# How a Nanobody Meets the Paired Helices of a DUF1311 Domain Protein

A phenylalanine beside an aspartate on a helix is the landmark of this site. The target is a bacterial DUF1311 domain-containing protein, and the binder is a nanobody. Structures and binding outcomes alike are computed here; nothing has been measured.

Target sequence: MLFVLPGQGVGEEKGEKHPIDVWVDKCFDQAPQEYSLTQDLAILKCLAQAYEMWDKELNKVYKKLMQQLNRTEKKLLKDSQRKWLVYRDAEFKFIDTWQDLPGFDAAFLRYTRKIEIIRSRVSQLELYLRKDTEE

Starting nanobody: QVQLQESGGGLVQAGGSLRLSCAASGSISFILNSGWYRQAPGKQRELLASISRSGSTNYADSVKDRFTISRDNAKNTVYLQINSLKPEDTAVYYCNSRFFSSGRGFRNYWGQGTQVTVSS

A model of the two together, with the target as the first chain:
């Protein structure tokens, strides 16, 4: 059990939250606060937008990282990212096909699992970013 | 399984206060929203207070100056502070939360209720 599932460490509000996660919380606030179909649909709309925001964030972080790398590092990262995209597409297909829950819960789970795959890659690439230093 | 457990009810004299707790147990939770309801015998269940994902709160007009909902995310617990209690506040108090459970999706959970009795 060495893997922390996506979002598990984010359940505490005392740590730093990514701006996209803050945006999602605010988006959820705009949904009706009692259980209803309208609440469910509003939540799925928030998640669809969050998915697009994370995809854009991945591209932004990747581009920023590539600007910092030398020629050899760029080649290796580009290969790594290409293989990760192949993995991502295969996992998305599995997520879209696998059915454990009906209706809204299925749609919610598919969105959140896909978002977490992208979020995890963003976090990994962010670890490679170099901070500005005098040296 | 995620389960909700209310506590903090009991018998209290008019003018008194109680702090109700609703603890979520089980797997890791992603709380979408939580609320407190009450139901007196022969009456409809009434929404008293809610707290959203970001922590925004809403209150029924009947209780807005006396009741306060709050949340401790580290303990997965939602509270209802109920002050200046009146005999008409006598009811069973229920918490409701919608949680995400990894591998299961969201579930809409209700506690079993905790009795609040206010004597004159």
């Amino acid at each position: 059990m060495l893997f922390v599932l996506p979002g598990q460490g984010v359940g505490e509000e005392k740590g730093e939250k990514h701006p996209i996660d803050v945006w999602v919380d605010k988006c959820f606030d705009q949904a009706p606060q009692e259980y209803s179909l309208t609440q469910d649909l509003a939540i799925l709309k928030c998640l669809a937008q969050a998915y697009e925001m994370w995809d854009k964030e991945l591209n932004k972080v990747y581009k920023k990282l590539m600007q910092q790398l030398n020629r050899t590092e760029k080649k290796l990262l580009k290969d790594s990212q290409r293989k990760w995209l192949v993995y991502r597409d295969a996992e998305f297909k599995f997520i879209d096909t696998w059915q454990d829950l009906p209706g809204f819960d299925a749609a919610f789970l598919r969105y959140t699992r896909k978002i977490e795959i992208i979020r995890s890659r963003v976090s990994q690439l962010e670890l490679y970013l170099r901070k500005d230093t005098e040296e | 399984q995620v389960q909700l457990q209310e506590s903090g009810g009991g018998l209290v004299q008019a003018g008194g206060s109680l702090r109700l707790s609703c603890a979520a147990s089980g797997s890791i939770s992603f709380i979408l929203n939580s609320g407190w309801y009450r139901q007196a015998p022969g009456k409809q269940r009434e929404l008293l207070a809610s707290i959203s994902r970001s922590g925004s709160t809403n209150y029924a007009d009947s209780v807005k100056d006396r009741f306060t909902i709050s949340r401790d995310n580290a303990k997965n617990t939602v509270y209802l502070q109920i002050n200046s209690l009146k005999p008409e506040d006598t009811a069973v108090y229920y918490c409701n939360s919608r949680f995400f459970s990894s591998g299961r999706g969201f579930r809409n959970y209700w506690g079993q209720g905790t009795q609040v009795t206010v004597s004159s």

Numbering runs sequentially along each chain. The landmark pair is the target's Phe28 and Asp29, with Asp25 nearby on the same helix. A second helix offers Phe104, Asp105, Phe108, Leu109 and Thr112, so the surface mixes greasy patches with negative charge. Each candidate below is compared with the baseline, the best design so far.

1. The first candidate puts tyrosine in place of Ser29 in CDR1, and threonine in place of Ser52 and alanine in place of Thr57 in CDR2. When these replacements are modeled, the complex with the target is predicted to be stabilized, and the candidate becomes the baseline. The starting design has no trustworthy placement, so there are no old contacts to compare. In the new model, Tyr29 grazes target Leu5, Thr52 hydrogen-bonds to target Asp29 and rests against it, and Ala57 has no lasting contact. Thr52 offers the clearest possible reason for the gain.

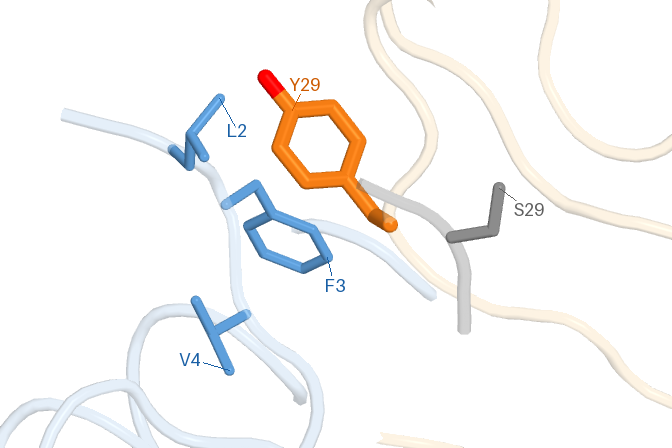
Tyrosine in place of the binder's Ser29, near target Leu2, Phe3 and Val4 (old side chain gray, new one orange, target blue). Dashes in these pictures mark polar contacts in a single prediction; the text follows the consensus of the predictions, so the two can differ.

2. Next come histidine in place of Leu32 in CDR1 and histidine in place of Arg53 in CDR2. Compared with the baseline, the pair is predicted to produce looser binding, and the baseline stays. Leu32 had packed against target Phe28, Gln39 and Ile43. Arg53 had formed a salt bridge with target Asp25, with its backbone hydrogen-bonded to Asp29, despite having target Lys17 close by. The model no longer places the binder reliably. Histidine, more polar than leucine and less firmly charged than arginine, may serve both spots poorly.

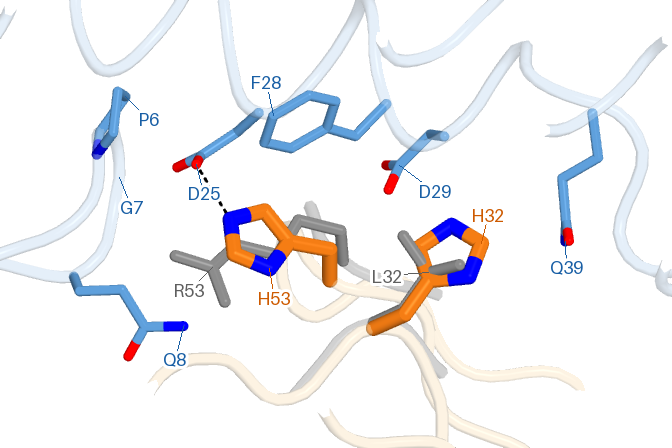
Histidine in place of the binder's Leu32 and Arg53, with target Asp25, Phe28, Asp29 and Gln39.

3. This candidate carries arginine in place of Asn33 in CDR1 and tyrosine in place of Gly105 in CDR3. With both, the binder is expected to bind less tightly, and the baseline is kept. Asn33 had only brushed target Gln33, and Gly105 had lightly touched target Leu101 and Asp105. No dependable pose remains to show the new contacts. Both newcomers are much larger than the residues they replace, so crowding is a plausible cause.

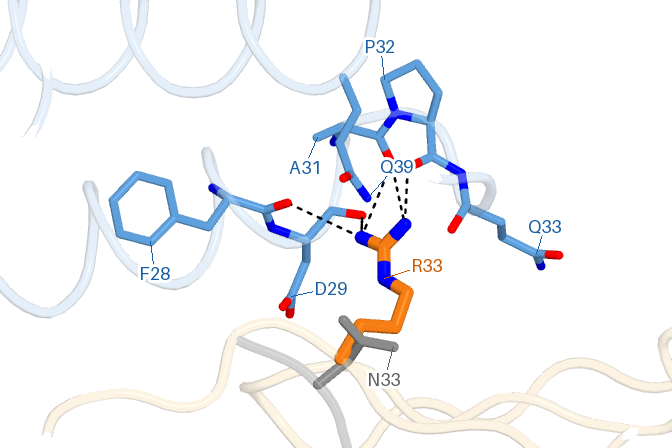
Arginine in place of the binder's Asn33, near target Phe28, Asp29, Gln33 and Gln39.

4. Here leucine takes the place of Tyr29 in CDR1, glycine of Ser54 in CDR2, and arginine of Phe106 in CDR3. When the three are introduced into the baseline, predicted binding is greatly weakened, and they are dropped. Tyr29 had grazed target Leu5. Ser54 had hydrogen-bonded to target Asp29 through both side chain and backbone, and Phe106 had packed against target Phe104 and Phe108. The candidate's placement is uncertain. Glycine has no side chain to bond with, and arginine brings charge to a greasy spot; either could contribute.

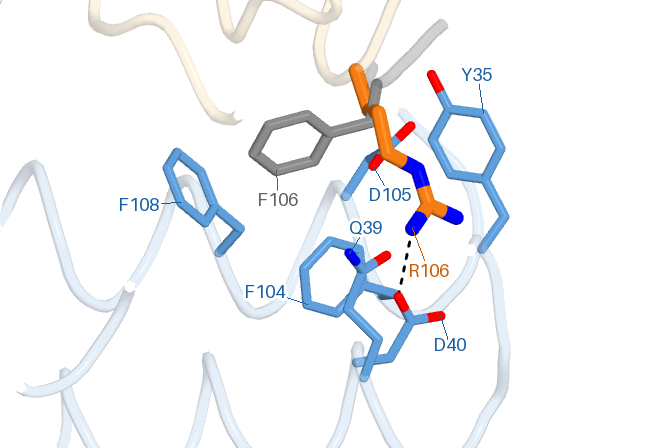
Arginine in place of the binder's Phe106, with target Phe104, Asp105 and Phe108.

5. Two replacements follow: tyrosine in place of Leu32 in CDR1 and asparagine in place of Gly103 in CDR3. When they are modeled, the complex is predicted to be stabilized, and both are carried forward. Tyr32 keeps leucine's contacts with target Phe28, Gln39 and Ile43, adds Gln33, and hydrogen-bonds to that glutamine and to the backbone of Phe28 and Pro32. Residue 103 lightly touches target Leu101 before and after. Tyrosine's mix of aromatic ring and hydroxyl probably helps.

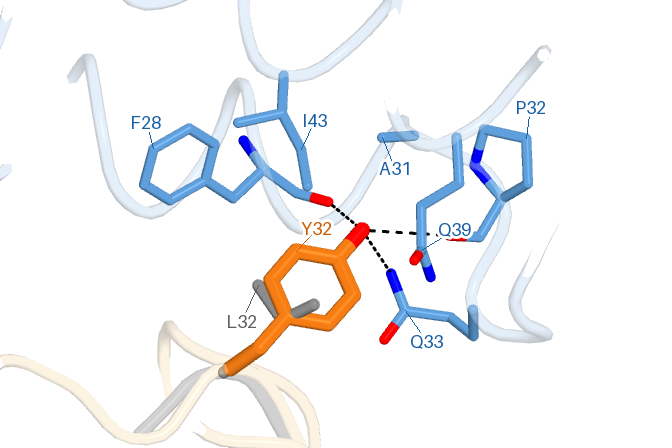
Tyrosine in place of the binder's Leu32, with target Phe28, Pro32, Gln33, Gln39 and Ile43.

6. In CDR1, phenylalanine now stands in place of Tyr29, and tyrosine in place of Phe30. Compared with the baseline, this candidate is predicted to produce much looser binding, so the baseline holds. Tyr29 had packed on target Leu109 and hydrogen-bonded to Arg113, while Phe30 had packed on target Phe28 and Phe108. No pose is reliable afterward. Residue 29 loses its hydroxyl and residue 30 gains one, and the loss of the Arg113 bond may matter.

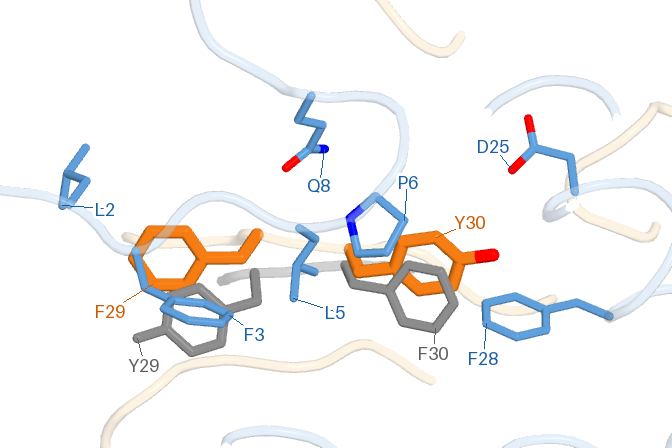
Phenylalanine in place of the binder's Tyr29 and tyrosine in place of Phe30, near target Leu5, Asp25 and Phe28.

7. The next candidate has threonine in place of Tyr29 and leucine in place of Tyr32, both in CDR1. With these, the binder is expected to bind less tightly, and neither is kept. Thr29 finds no stable partner where tyrosine had target Leu109 and Arg113. Leu32 still packs on target Phe28 and Ile43 but loses Gln33, Gln39 and all of tyrosine's hydrogen bonds. Two smaller side chains probably cover less of the target, though their effects can't be separated.

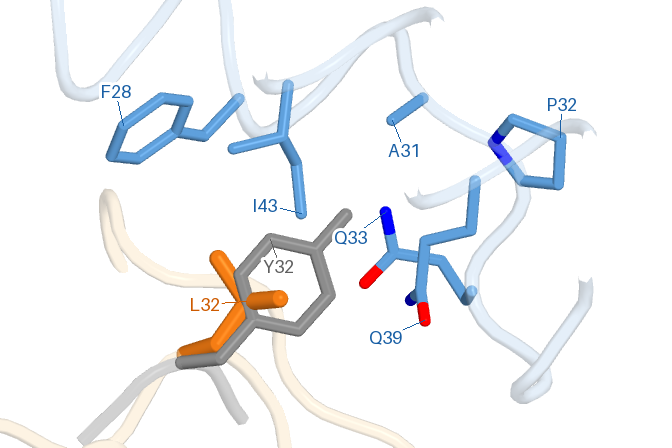
Leucine in place of the binder's Tyr32, with target Phe28, Gln33, Gln39 and Ile43.

8. Leucine replaces Ile28 in CDR1, and tyrosine replaces Phe106 in CDR3. When the pair is introduced into the baseline, predicted binding is greatly weakened, and the baseline remains. Ile28 had no lasting contact. Phe106 had packed on target Phe104 and Phe108, with its backbone hydrogen-bonded to Asp105. The model loses a dependable placement. Both replacements are modest, and the old contacts don't explain so large a drop.

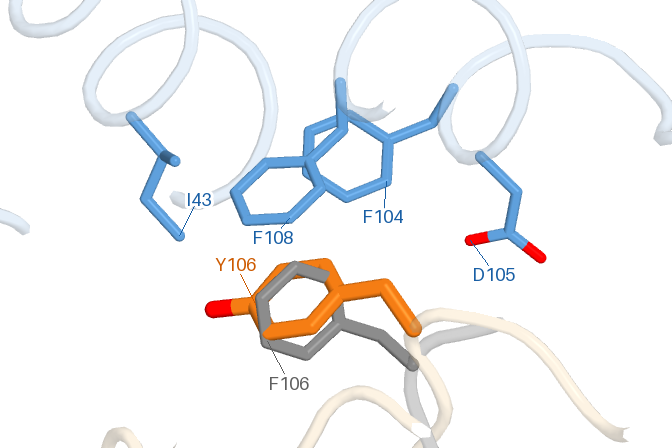
Tyrosine in place of the binder's Phe106, with target Ile43, Phe104, Asp105 and Phe108.

9. Asparagine goes in for Tyr32 in CDR1, and serine for Phe100 in CDR3. When both are modeled, the complex is predicted to be strongly destabilized, and they go no further. Tyr32 had its packing and hydrogen bonds around target Phe28 and Gln33, while Phe100 had packed on target Leu101, Asp105, Phe108 and Leu109. The new pose can't be trusted. Both replacements are small and polar, which probably suits these greasy surroundings poorly.

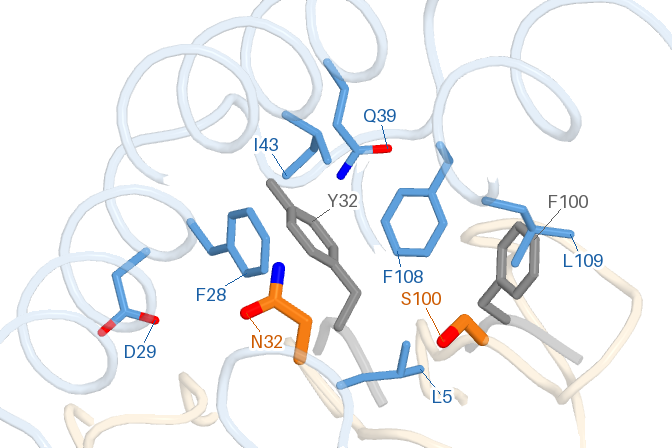
Asparagine in place of the binder's Tyr32 and serine in place of Phe100, near target Phe28, Ile43, Phe108 and Leu109.

10. Both replacements here are in CDR3: isoleucine for Phe99 and glutamate for Arg104. Compared with the baseline, they are predicted to produce tighter binding, and they are carried forward. Residue 99 has no lasting contact either way, and residue 104 only grazes target Leu101 and Asp105. The pose shifts: Tyr29 gains packing on target Thr112 but loses its bond to Arg113, Phe30 leaves Phe108, and Phe100 leaves Leu101. These contacts don't account for the gain.

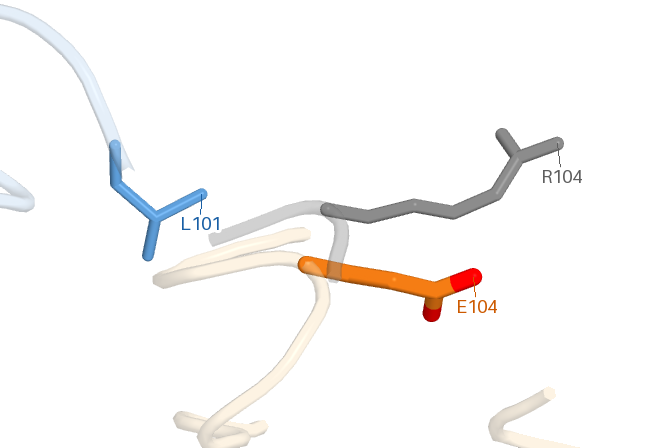
Glutamate in place of the binder's Arg104, near target Leu101.

11. Tryptophan takes the place of Tyr32 in CDR1, glycine of Arg53 in CDR2, and lysine of Arg98 in CDR3. With all three, the binder is expected to bind far less tightly, and the baseline stands. Arg53 had its salt bridge with target Asp25; Arg98 had one with Asp40, plus a hydrogen bond to Gln39 and packing on Tyr35. The candidate has no dependable pose. Glycine can't replace the Asp25 salt bridge, a likely part of the loss, but the three effects remain tangled.

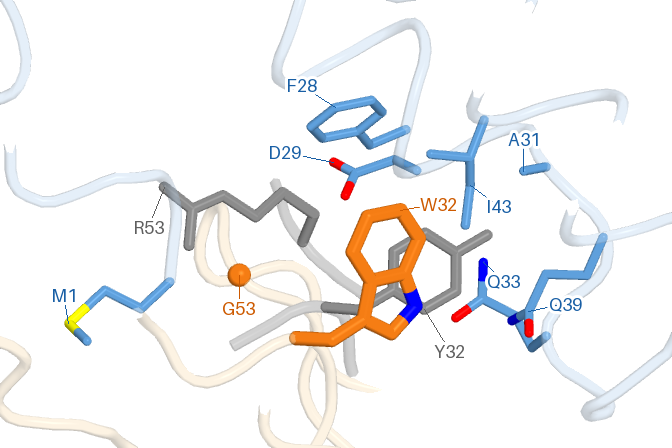
Tryptophan in place of the binder's Tyr32 and glycine in place of Arg53, with target Phe28, Asp29, Gln33 and Ile43.

12. Leucine returns in place of Tyr32 in CDR1, joined by valine in place of Ser56 in CDR2. When the pair is introduced into the baseline, predicted binding is improved, and both are kept. Leu32 packs on target Phe28, Gln39 and Ile43 but gives up tyrosine's hydrogen bonds and its contact with Gln33. Residue 56 only skims target Asp29 throughout, while Tyr29 regains its bond to Arg113. On balance, the contacts don't clearly explain the improvement.

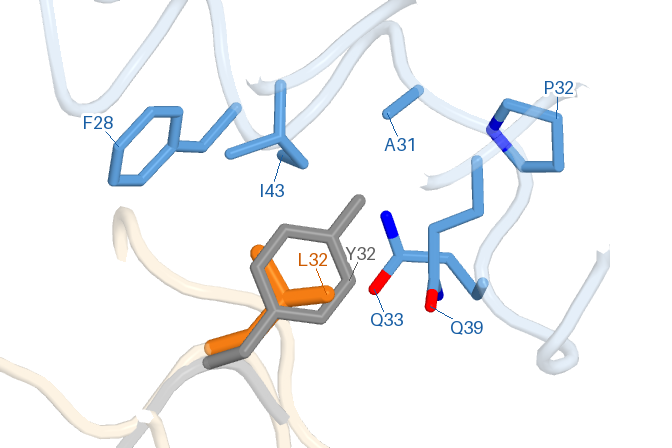
Leucine in place of the binder's Tyr32, with target Phe28, Pro32, Gln33, Gln39 and Ile43.

13. Serine replaces Asn33 in CDR1, while glycine replaces Ser102 and tyrosine replaces Asn103 in CDR3. When these are modeled, the complex is predicted to be strongly destabilized, and the baseline is unchanged. Asn33 had hydrogen-bonded to target Gln33's side chain and backbone; Ser33 merely touches it. Residues 102 and 103 make only light contacts before and after. The pose also shifts, gaining packing on target Phe108 but losing a salt bridge between the binder's Arg107 and target Asp105. The shorter serine may be unable to keep asparagine's bonds.

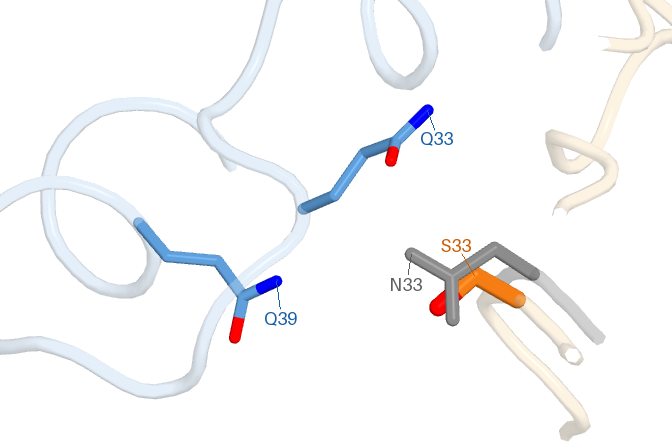
Serine in place of the binder's Asn33, with target Gln33 and Gln39.

14. Histidine stands in place of Phe30 in CDR1, and leucine in place of Phe106 in CDR3. Compared with the baseline, this candidate is predicted to produce much looser binding, and it is set aside. His30 still packs on target Phe28. Leu106 keeps Phe108 and the backbone bond to Asp105 but loses Ile43. Elsewhere, Tyr29 loses its Arg113 bond, Leu32 leaves Gln39 and Ser54 leaves Asp25. Losing two aromatic, greasy side chains may loosen the wider fit.

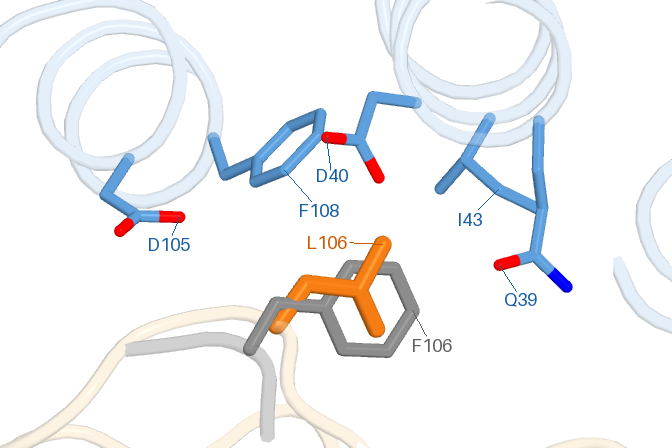
Leucine in place of the binder's Phe106, with target Ile43, Asp105 and Phe108.

15. Asparagine goes in for Tyr29 in CDR1, and valine for Phe106 in CDR3. With both, the binder is expected to bind far less tightly, and neither is adopted. Tyr29 had packed on target Leu109 and Thr112 and bonded to Arg113, while Phe106 had packed on Ile43 and Phe108. No reliable pose survives. Both replacements are smaller and lack an aromatic ring, a likely handicap here.

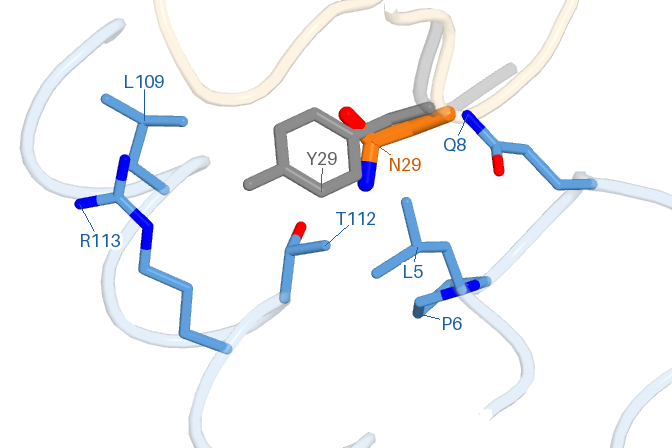
Asparagine in place of the binder's Tyr29, laid onto the earlier design's pose, near target Leu109, Thr112 and Arg113.

16. Threonine replaces Ser34 in CDR1, and leucine replaces Ser102 in CDR3. When the two are introduced into the baseline, predicted binding is improved, and they join it. Residue 34 has no lasting contact either way. Leu102 packs on target Leu109, which serine had only grazed, a greasy match that may help. Tyr29 and Phe30 now pack on Phe108, and Tyr29 trades its Arg113 bond for one to Thr112. Arg98 loses its salt bridge with Asp40, and Phe106 leaves Ile43.

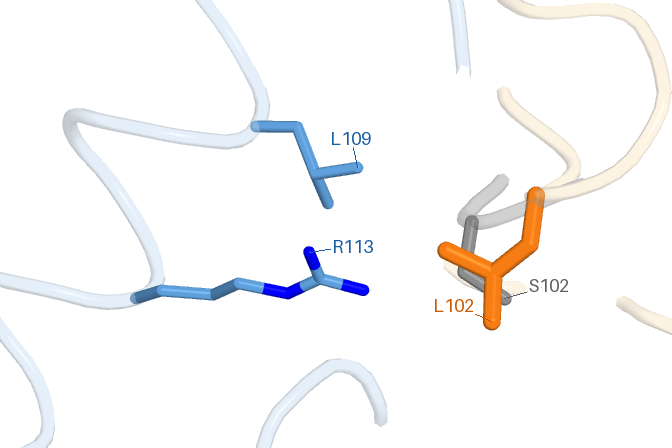
Leucine in place of the binder's Ser102, with target Leu109 and Arg113.

That last candidate is the overall best, predicted to bind far better than the starting design, with a confidently modeled interface.

Final nanobody: QVQLQESGGGLVQAGGSLRLSCAASGSIYFILNTGWYRQAPGKQRELLASITRSGVANYADSVKDRFTISRDNAKNTVYLQINSLKPEDTAVYYCNSRIFSLNEGFRNYWGQGTQVTVSS

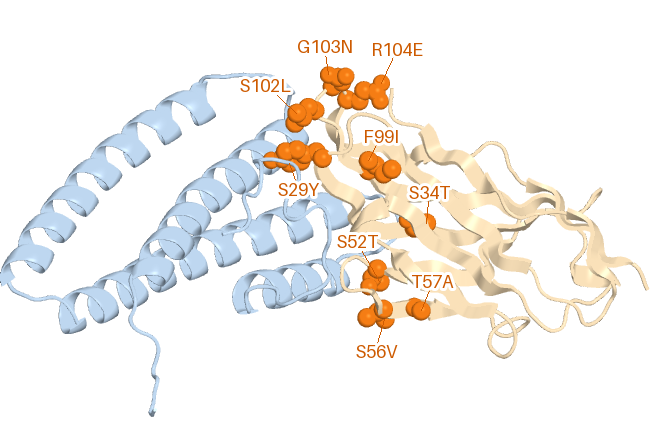
The whole final complex, target pale blue and binder pale orange, with side chains that differ from the start as orange spheres.

What does this target want from a binder? The predictions favor aromatic side chains at 29, 30, 100 and 106, facing the greasy stretch around target Phe28, Phe108 and Leu109. Tyrosine is the best choice tried at 29, and phenylalanine at the other three. Every departure from these fared worse, though always alongside other replacements. Position 32 accepts leucine or tyrosine, while histidine, asparagine and tryptophan all appeared in losing candidates. Leucine at 102 suits Leu109.

The polar contacts cluster in CDR1 and CDR2. The predictions favor asparagine at 33 for target Gln33, threonine at 52 and serine at 54 for Asp29, and arginine at 53 for Asp25. Arginine at 98 also looks worth keeping, for Tyr35 and Gln39.

What to avoid is swapping the CDR3 aromatics for small, polar or charged side chains, removing the positive charge at 53, or putting bulk at 33 or 105, with the caution that none of these was tested alone. The gains that came with changes at 34, 56, 99 and 104 remain unexplained by contacts, so they are weaker guides.